Side-chain substitutions in a nanobody designed against ATP--cob(I)alamin adenosyltransferase

A tryptophan, set in a helix rich in phenylalanine, was the most distinctive residue of the site studied on ATP--cob(I)alamin adenosyltransferase. Nothing was measured experimentally; all structures and binding effects were predicted by computation.

Target sequence: MSMNSTDFPLVWMSLTQEPGHDHEKDFAEFEANLRRGQPFVLLTDTAPAENHEHPPEERKRTALWMKKHKAELQNLVLGMILIETNQAKRLGFKAFSVVFAKFWGYPLFLAASREQAIQMARELLSKKGEST

Starting nanobody: QVQLVESGGGLVQAGGSLRLSCAASGFTHPLHVQAWFRRAPGKEREFVAAIAWFGSSTYYTDSVKGRFTISRDHAKNTVSLQMNSLRPEDTAVYYCARYNHDGFGRPPVGSDYWGQGTRVTVSA

A model of the two together, with the target as the first chain:
């Protein structure tokens, strides 16, 4: 996984599964964006494969990281937008959008295209600017 | 083959209790959220309760808070919903759902999964 913050506050995530992937780098990139102190939107067009496996130590570390940063995530991450062109998959994931927000502090949105995702992100950022 | 199977539904009088169970089998991804949803006749499916594998994080819709308790038995790979002080408004088909997740602010892994549902009827 990697983050591209070149277009901040649009932050693109790639969820590729490469050999030797360093999850400490993933945490550091996310933390750097949180330290900017400005609202942003996460965007991705990839989801990990169902058979993706995490070691038990990584699961514990991820849970602790989430707990440590929950307030920052709630305040600064306006949402995650998953680009999924398959309509059946979009409908399936929509049912979990409420559950996602309750655990992560930010909503999950589904977009049918990259253009739709960017438009959704701009709308979220515009609304935050009005209510801050 | 992955599967979610609900059990424990039935007919109960108002004020009574039921315990629903959801047995998960065939899942290999360790990080997940399991949830209960319900659909009353003529209504859309609505969220009831959820539990994440990490910590004791649980969430409830307001109408069941204080009456329903979601819990996990890791040894049996089951998630349960203890429903107390049942009301006629709780009458619905209750669905177990599972949502595999990396737990790092990422989108879901694979698909969402649903059981076939178990009917709960609460008589006045």
């Amino acid at each position: 996984m990697s983050m591209n913050s070149t277009d901040f506050p649009l932050v693109w995530m790639s969820l590729t599964q490469e050999p030797g992937h360093d999850h400490e780098k993933d945490f550091a990139e996310f933390e750097a964006n949180l330290r900017r102190g400005q609202p942003f939107v996460l965007l991705t067009d990839t989801a990990p494969a169902e058979n993706h496996e995490h070691p038990p130590e990584e699961r514990k570390r991820t849970a602790l990281w989430m707990k440590k940063h929950k307030a920052e995530l709630q305040n600064l991450v306006l949402g995650m937008i998953l680009i999924e062109t398959n309509q059946a998959k979009r409908l399936g994931f929509k049912a979990f959008s409420v559950v996602f927000a309750k655990f992560w502090g930010y909503p999950l949105f589904l977009a049918a295209s990259r253009e739709q995702a960017i438009q959704m992100a701009r709308e979220l950022l515009s609304k935050k600017g009005e209510s801050t | 083959q992955v599967q979610l199977v609900e059990s424990g539904g039935g007919l109960v009088q108002a004020g009574g209790s039921l315990r629903l169970s959801c047995a998960a089998s065939g899942f290999t991804h360790p990080l997940h959220v399991q949830a209960w949803f319900r659909r009353a006749p003529g209504k859309e499916r609505e969220f009831v309760a959820a539990i994440a594998w990490f910590g004791s994080s649980t969430y409830y819709t307001d109408s069941v808070k204080g009456r329903f308790t979601i819990s996990r038995d890791h040894a049996k790979n089951t998630v349960s919903l203890q429903m107390n002080s049942l009301r006629p408004e709780d009458t619905a088909v209750y669905y177990c759902a599972r949502y595999n997740h990396d737990g790092f602010g990422r989108p879901p892994v694979g698909s969402d999964y649903w059981g076939q549902g178990t009917r709960v009827t609460v008589s006045a």

Residues were numbered sequentially along each chain, not by an antibody scheme. Each variant was built from and compared with the baseline, the best design up to that point.

Step 1. P108D replaced a CDR3 proline in the starting design, which had no reliable pose from which to read contacts. The takeaway was a large improvement in predicted binding, and the variant became the baseline. D108 made no persistent target contact, so the benefit may have come indirectly, from freeing the loop of proline's backbone constraint.

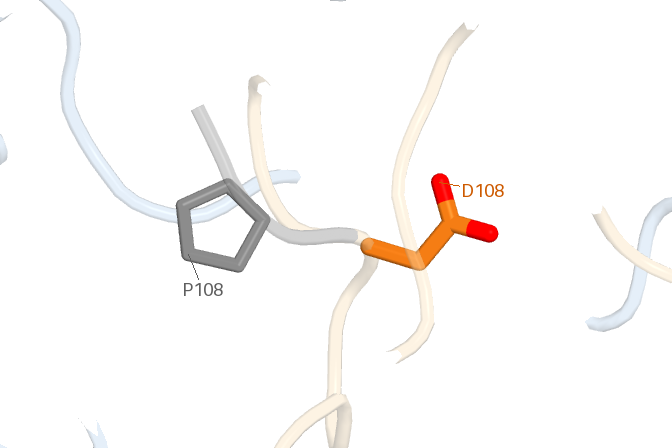
P108D, with the old binder laid onto the new pose and no target residue near enough to draw; close-ups show old side chains gray, new ones orange and target residues blue. Dashes in these pictures mark polar contacts in a single prediction; the discussion ignores those that don't recur across predictions.

Step 2. R106L replaced a CDR3 arginine that lay against target M13, T44 and M80, hydrogen-bonded to T44 and the backbones of S14 and D45, and formed a salt bridge with D45. In summary, the prediction was a severe setback. The variant could not be placed reliably, probably because leucine offered neither arginine's reach nor its polar bonds.

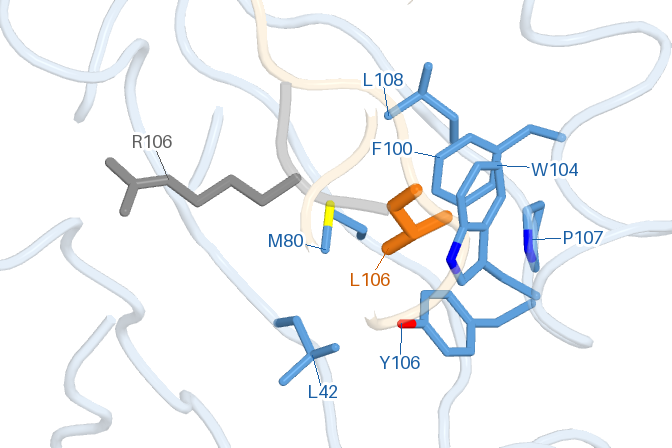
R106L laid onto the earlier pose, with target residues including M80, F100 and W104.

Step 3. F104Y and V109L were combined in CDR3, where F104 had contacted target M1, F27, F30 and W65, and V109 target A47 and P48. This variant was predicted to bind more strongly than the baseline, and both substitutions were carried forward. Y104 met target M1, M13, F30, T62 and M66 and kept a backbone hydrogen bond to target Y106, while L109 only grazed P48. Binder W53 lost target R59, and binder R106 its bond to S14. This step alone could not apportion the credit.

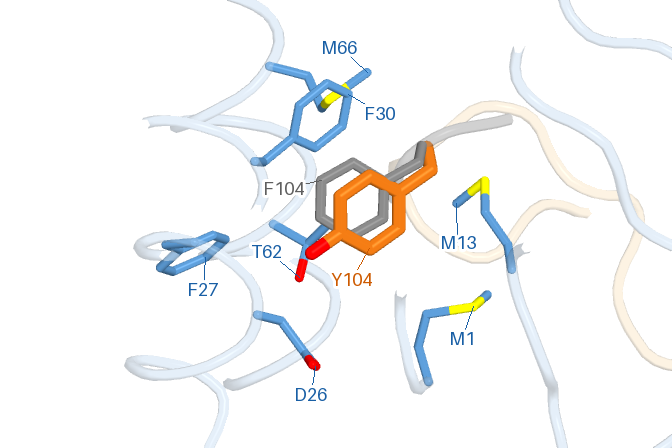
F104Y, with target residues including M1, M13, F30, T62 and M66.

Step 4. H29F and H101F replaced a CDR1 histidine that touched and hydrogen-bonded to target R59, and a CDR3 histidine resting on target W104. The upshot was poorer predicted binding. In a shifted pose, F29 merely brushed target E50 and R59, F101 contacted target F96, F100 and W104, and binder Y104 gained hydrogen bonds to target H23 and D26. Binder F47, A50 and A97, however, lost target V98, V99 and F96, respectively. Those losses and the missing R59 bond may have outweighed the gains.

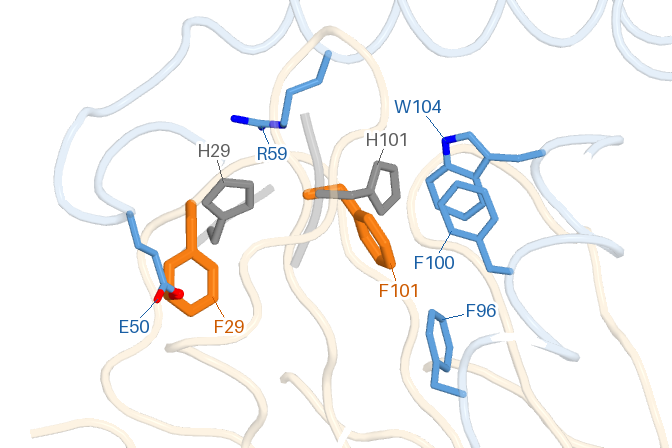
H29F and H101F, with target E50, R59, F96, F100 and W104.

Step 5. Y104F removed the hydroxyl from the ring lying among target M1, M13, F30, T62 and M66. Overall, this was a large predicted setback. F104 kept the backbone hydrogen bond but exchanged target M13 for F27 and W65, and binder A50 lost target V99. Tyrosine thus appeared to matter in this baseline, perhaps by positioning the ring, since its hydroxyl had shown no hydrogen bond to the target.

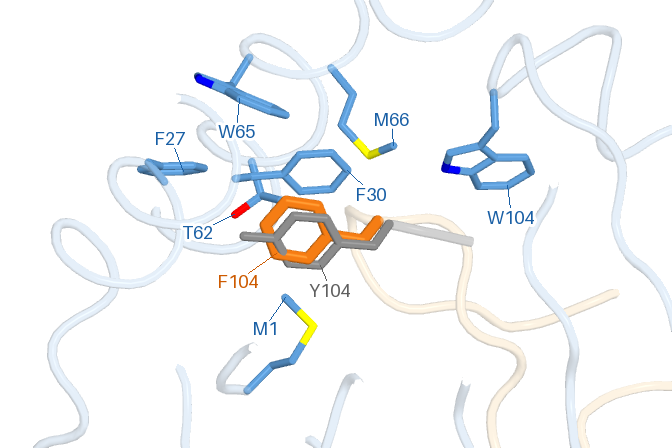
Y104F, with target residues including F27, F30, W65 and M66.

Step 6. Y104F was paired with G105S, altering both that ring and the adjacent glycine, which lightly touched target F100 and W104. The modelled association was far weaker than the baseline's. No dependable pose emerged, so serine may have compounded the loss of tyrosine by restricting the loop.

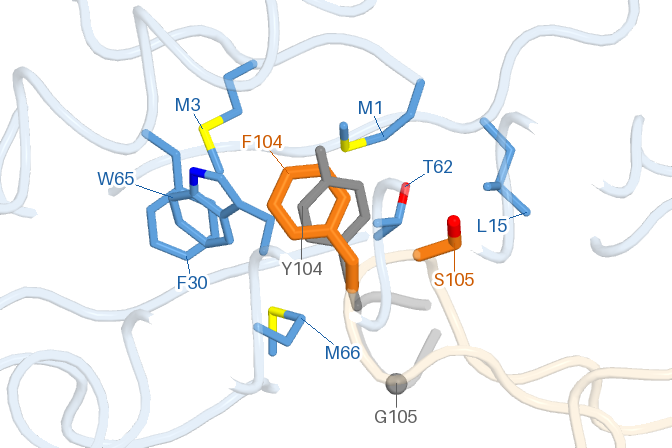
Y104F and G105S, with target residues including M1, L15, F30 and W65.

Step 7. Y99F accompanied G105S, changing the same glycine and a CDR3 tyrosine that leaned on target F96 and W104. The result was a sharp deterioration in predicted binding, with no credible pose. The serine shared with step 6 was a plausible cause, but it was never tested alone.

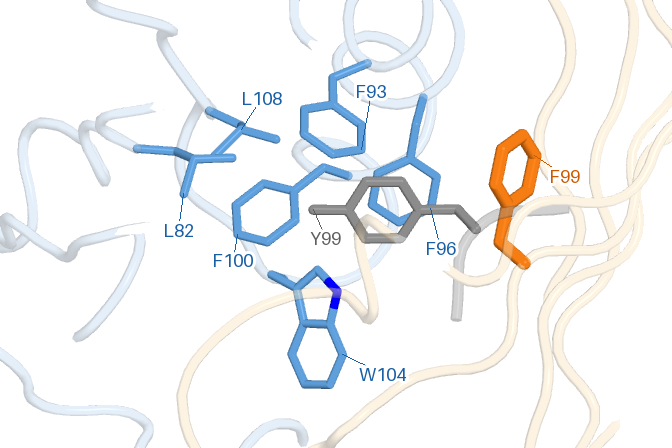
Y99F, with target residues including F93, F96, F100 and W104.

Step 8. V33F enlarged a CDR1 valine seated against target F103 and W104. In sum, the computed effect was a major setback. The complex could not be modelled with confidence, suggesting that a phenyl ring did not fit where the compact valine had.

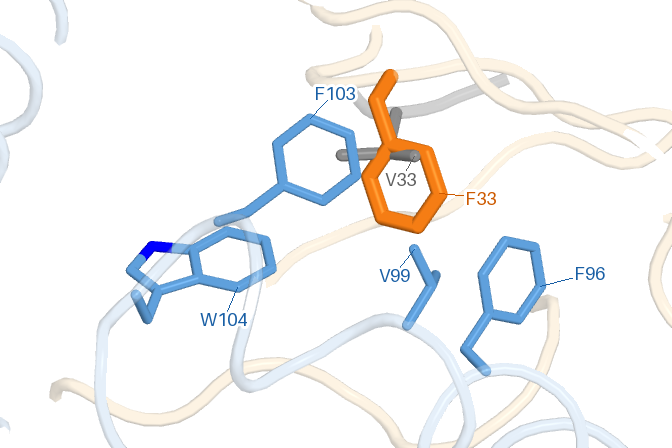
V33F laid onto the earlier pose, with target F96, V99, F103 and W104.

Step 9. I51F and F54G altered CDR2, where I51 had skimmed target F103 and F54 had no lasting target contact. The variant's predicted hold on the target was much weaker than the baseline's. The pose shifted, G54 formed a backbone hydrogen bond to target K102, and F51 found no stable partner. Binder V33, F37 and A50 lost target W104, F96 and V99, respectively. This lost hydrophobic packing probably mattered, although neither substitution could be singled out.

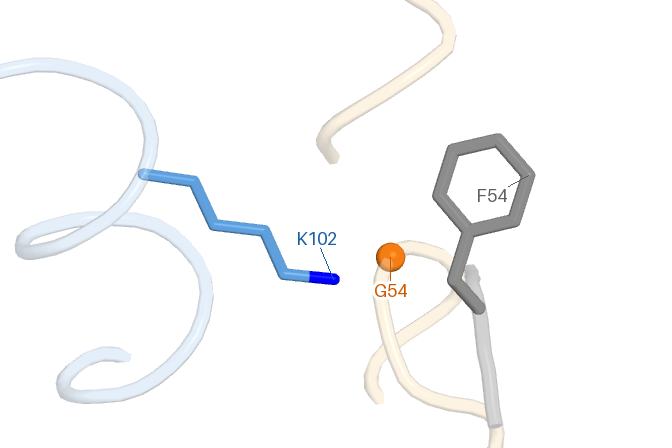
F54G and target K102, with the old binder laid onto the new pose.

Step 10. A52W put an indole in place of a CDR2 methyl group that abutted target F103. The finding was a steep decline in predicted binding. No trustworthy pose remained, as would be expected if this close contact left room for only a small side chain.

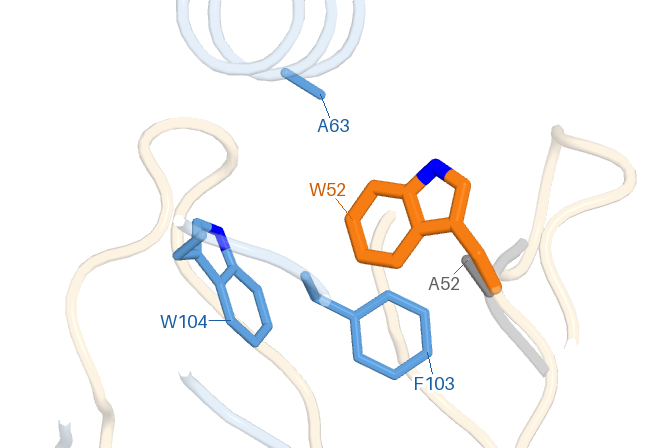
A52W laid onto the earlier pose, with target A63, F103 and W104.

Step 11. V33Q exchanged the valine beside target F103 and W104 for a flexible, polar residue. The prediction amounted to a heavy setback, with no reliable placement. As both phenylalanine and glutamine fared badly, the position seemed to need compactness, with hydrophobicity alone being insufficient.

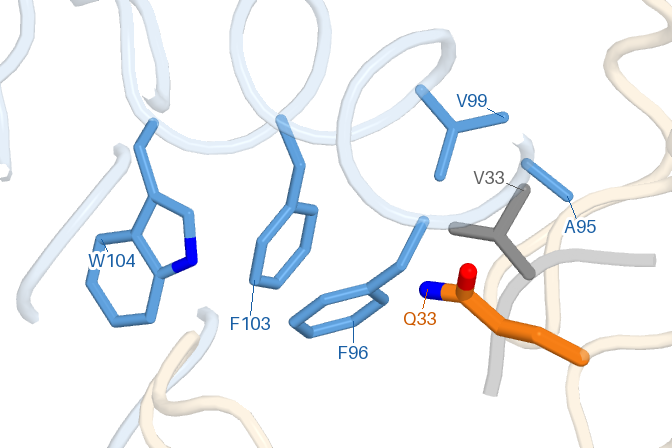
V33Q, with target A95, F96, V99, F103 and W104.

Step 12. S111L replaced a CDR3 serine in marginal contact with target F93. In this variant, computed binding was far weaker than in the baseline. No convincing pose was obtained; leucine's bulk may have disturbed the loop, despite the nearby aromatic surface.

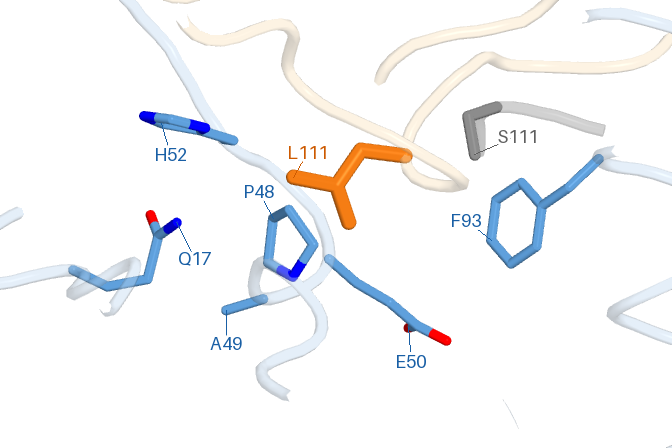
S111L, with target residues including P48, A49, E50 and F93.

Step 13. S111G removed the side chain of the same serine at the edge of target F93. The upshot was improved predicted binding, and the variant became the baseline. G111 still only grazed F93, but binder R106 gained packing against target M13 and recovered its hydrogen bond to the S14 backbone. Glycine probably acted indirectly, letting CDR3 settle so that the arginine was better seated.

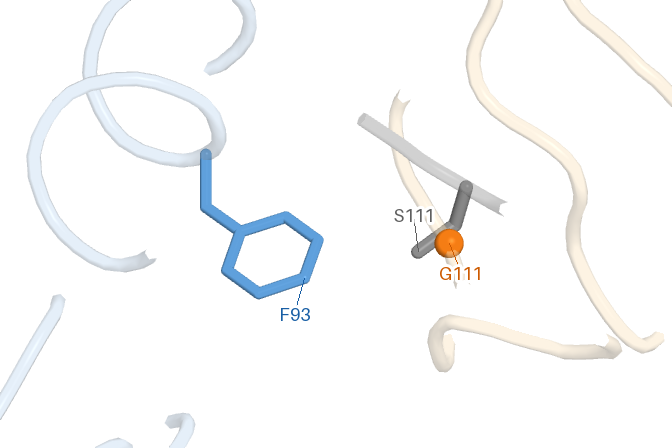
S111G, with target F93.

Step 14. Y104F was applied to the new baseline, in which the tyrosine contacted target M1, M13, F27, F30, T62 and M66. On balance, the predicted change was about neutral, and tyrosine was retained. F104 traded target T62 and M66 for W65 but kept the other contacts and the backbone bond to target Y106. Unlike in step 5, it held on to M13, suggesting that the hydroxyl's value depended on the surrounding loop.

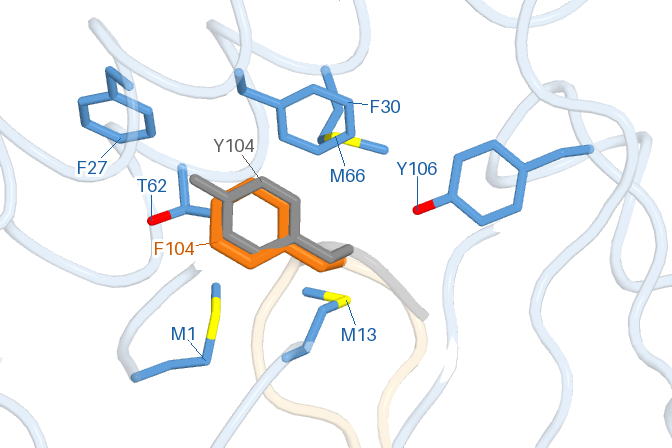
Y104F, with target residues including M13, F27, F30 and Y106.

Step 15. D102T replaced a CDR3 aspartate that had no consistent target contact. The variant was predicted to bind far more weakly than the baseline and lacked a reliable pose. Interface contacts did not explain this, although the aspartate may have supported the loop's shape.

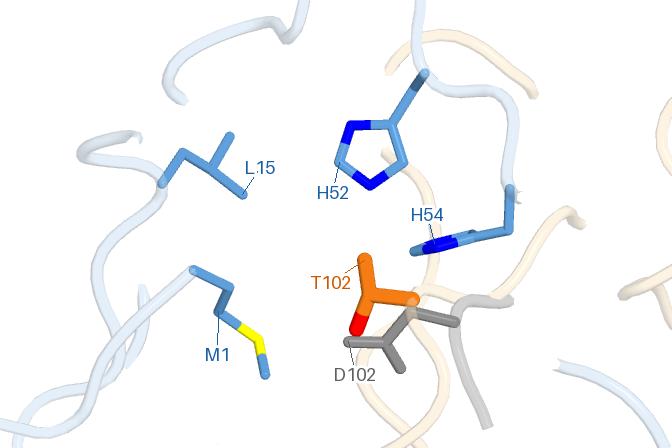
D102T, with target M1, L15, H52 and H54.

Step 16. G105N and R106F changed neighbouring CDR3 residues. The glycine had brushed target M80, F100 and W104, while the arginine had lain against target M1, M13, L15, T44 and M80 and bonded to the S14 backbone. The takeaway was a large fall in predicted binding, with no dependable pose. Losing arginine could have sufficed, as in step 2, but asparagine may also have contributed.

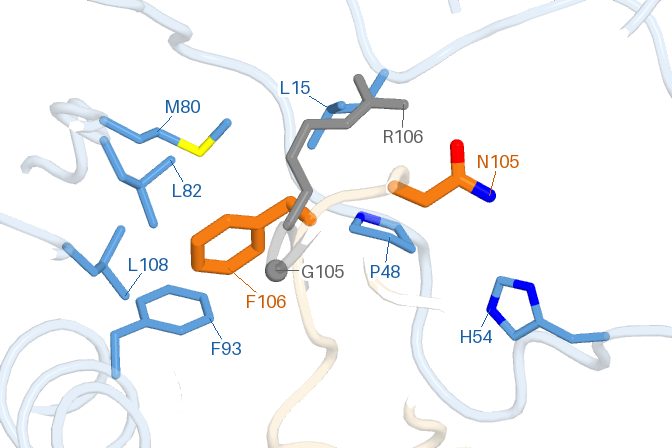
G105N and R106F, with target residues including L15, M80, L82 and F93.

The best design was that of step 13, carrying F104Y, P108D, V109L and S111G. It ranked far above the start, and its interface was predicted with moderate confidence.

Final nanobody: QVQLVESGGGLVQAGGSLRLSCAASGFTHPLHVQAWFRRAPGKEREFVAAIAWFGSSTYYTDSVKGRFTISRDHAKNTVSLQMNSLRPEDTAVYYCARYNHDGYGRPDLGGDYWGQGTRVTVSA

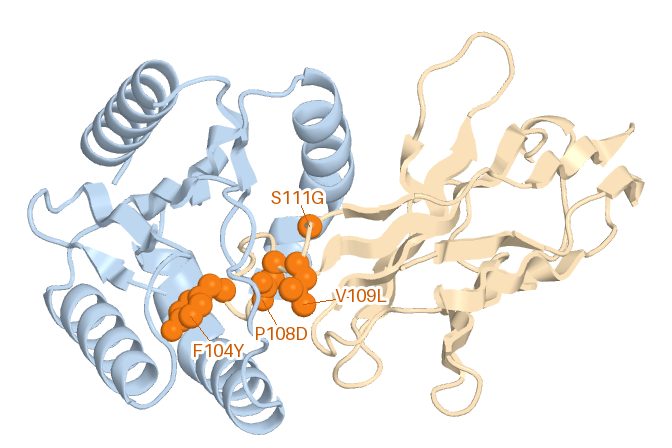
The final complex, with the target pale blue, the binder pale orange and side chains differing from the start as orange spheres.

Taken together, the predictions favored a binder that covered the target's aromatic helical surface with closely fitting side chains. Compact V33, A50 and A52 met target F103, as did Y59, while binder Y99 and H101 met target W104. Framework F37, F47 and W114 covered target A95, F96, V98 and V99, and binder D112 formed a salt bridge with target K89, although these positions were not varied.

Within CDR3, the predictions favored arginine at 106, which combined packing with hydrogen bonding, and tyrosine at 104, where phenylalanine was comparable only alongside G111. They also favored aspartate at 102 and 108 and glycine at 111, probably for loop shape. Glycine remained the prudent choice at 105, though it was only ever replaced in combination. The changes to avoid, by these predictions, were larger side chains at 33, 52 and 111, a hydrophobic replacement for R106, and the paired substitutions that shifted the binder on the target's hydrophobic surface.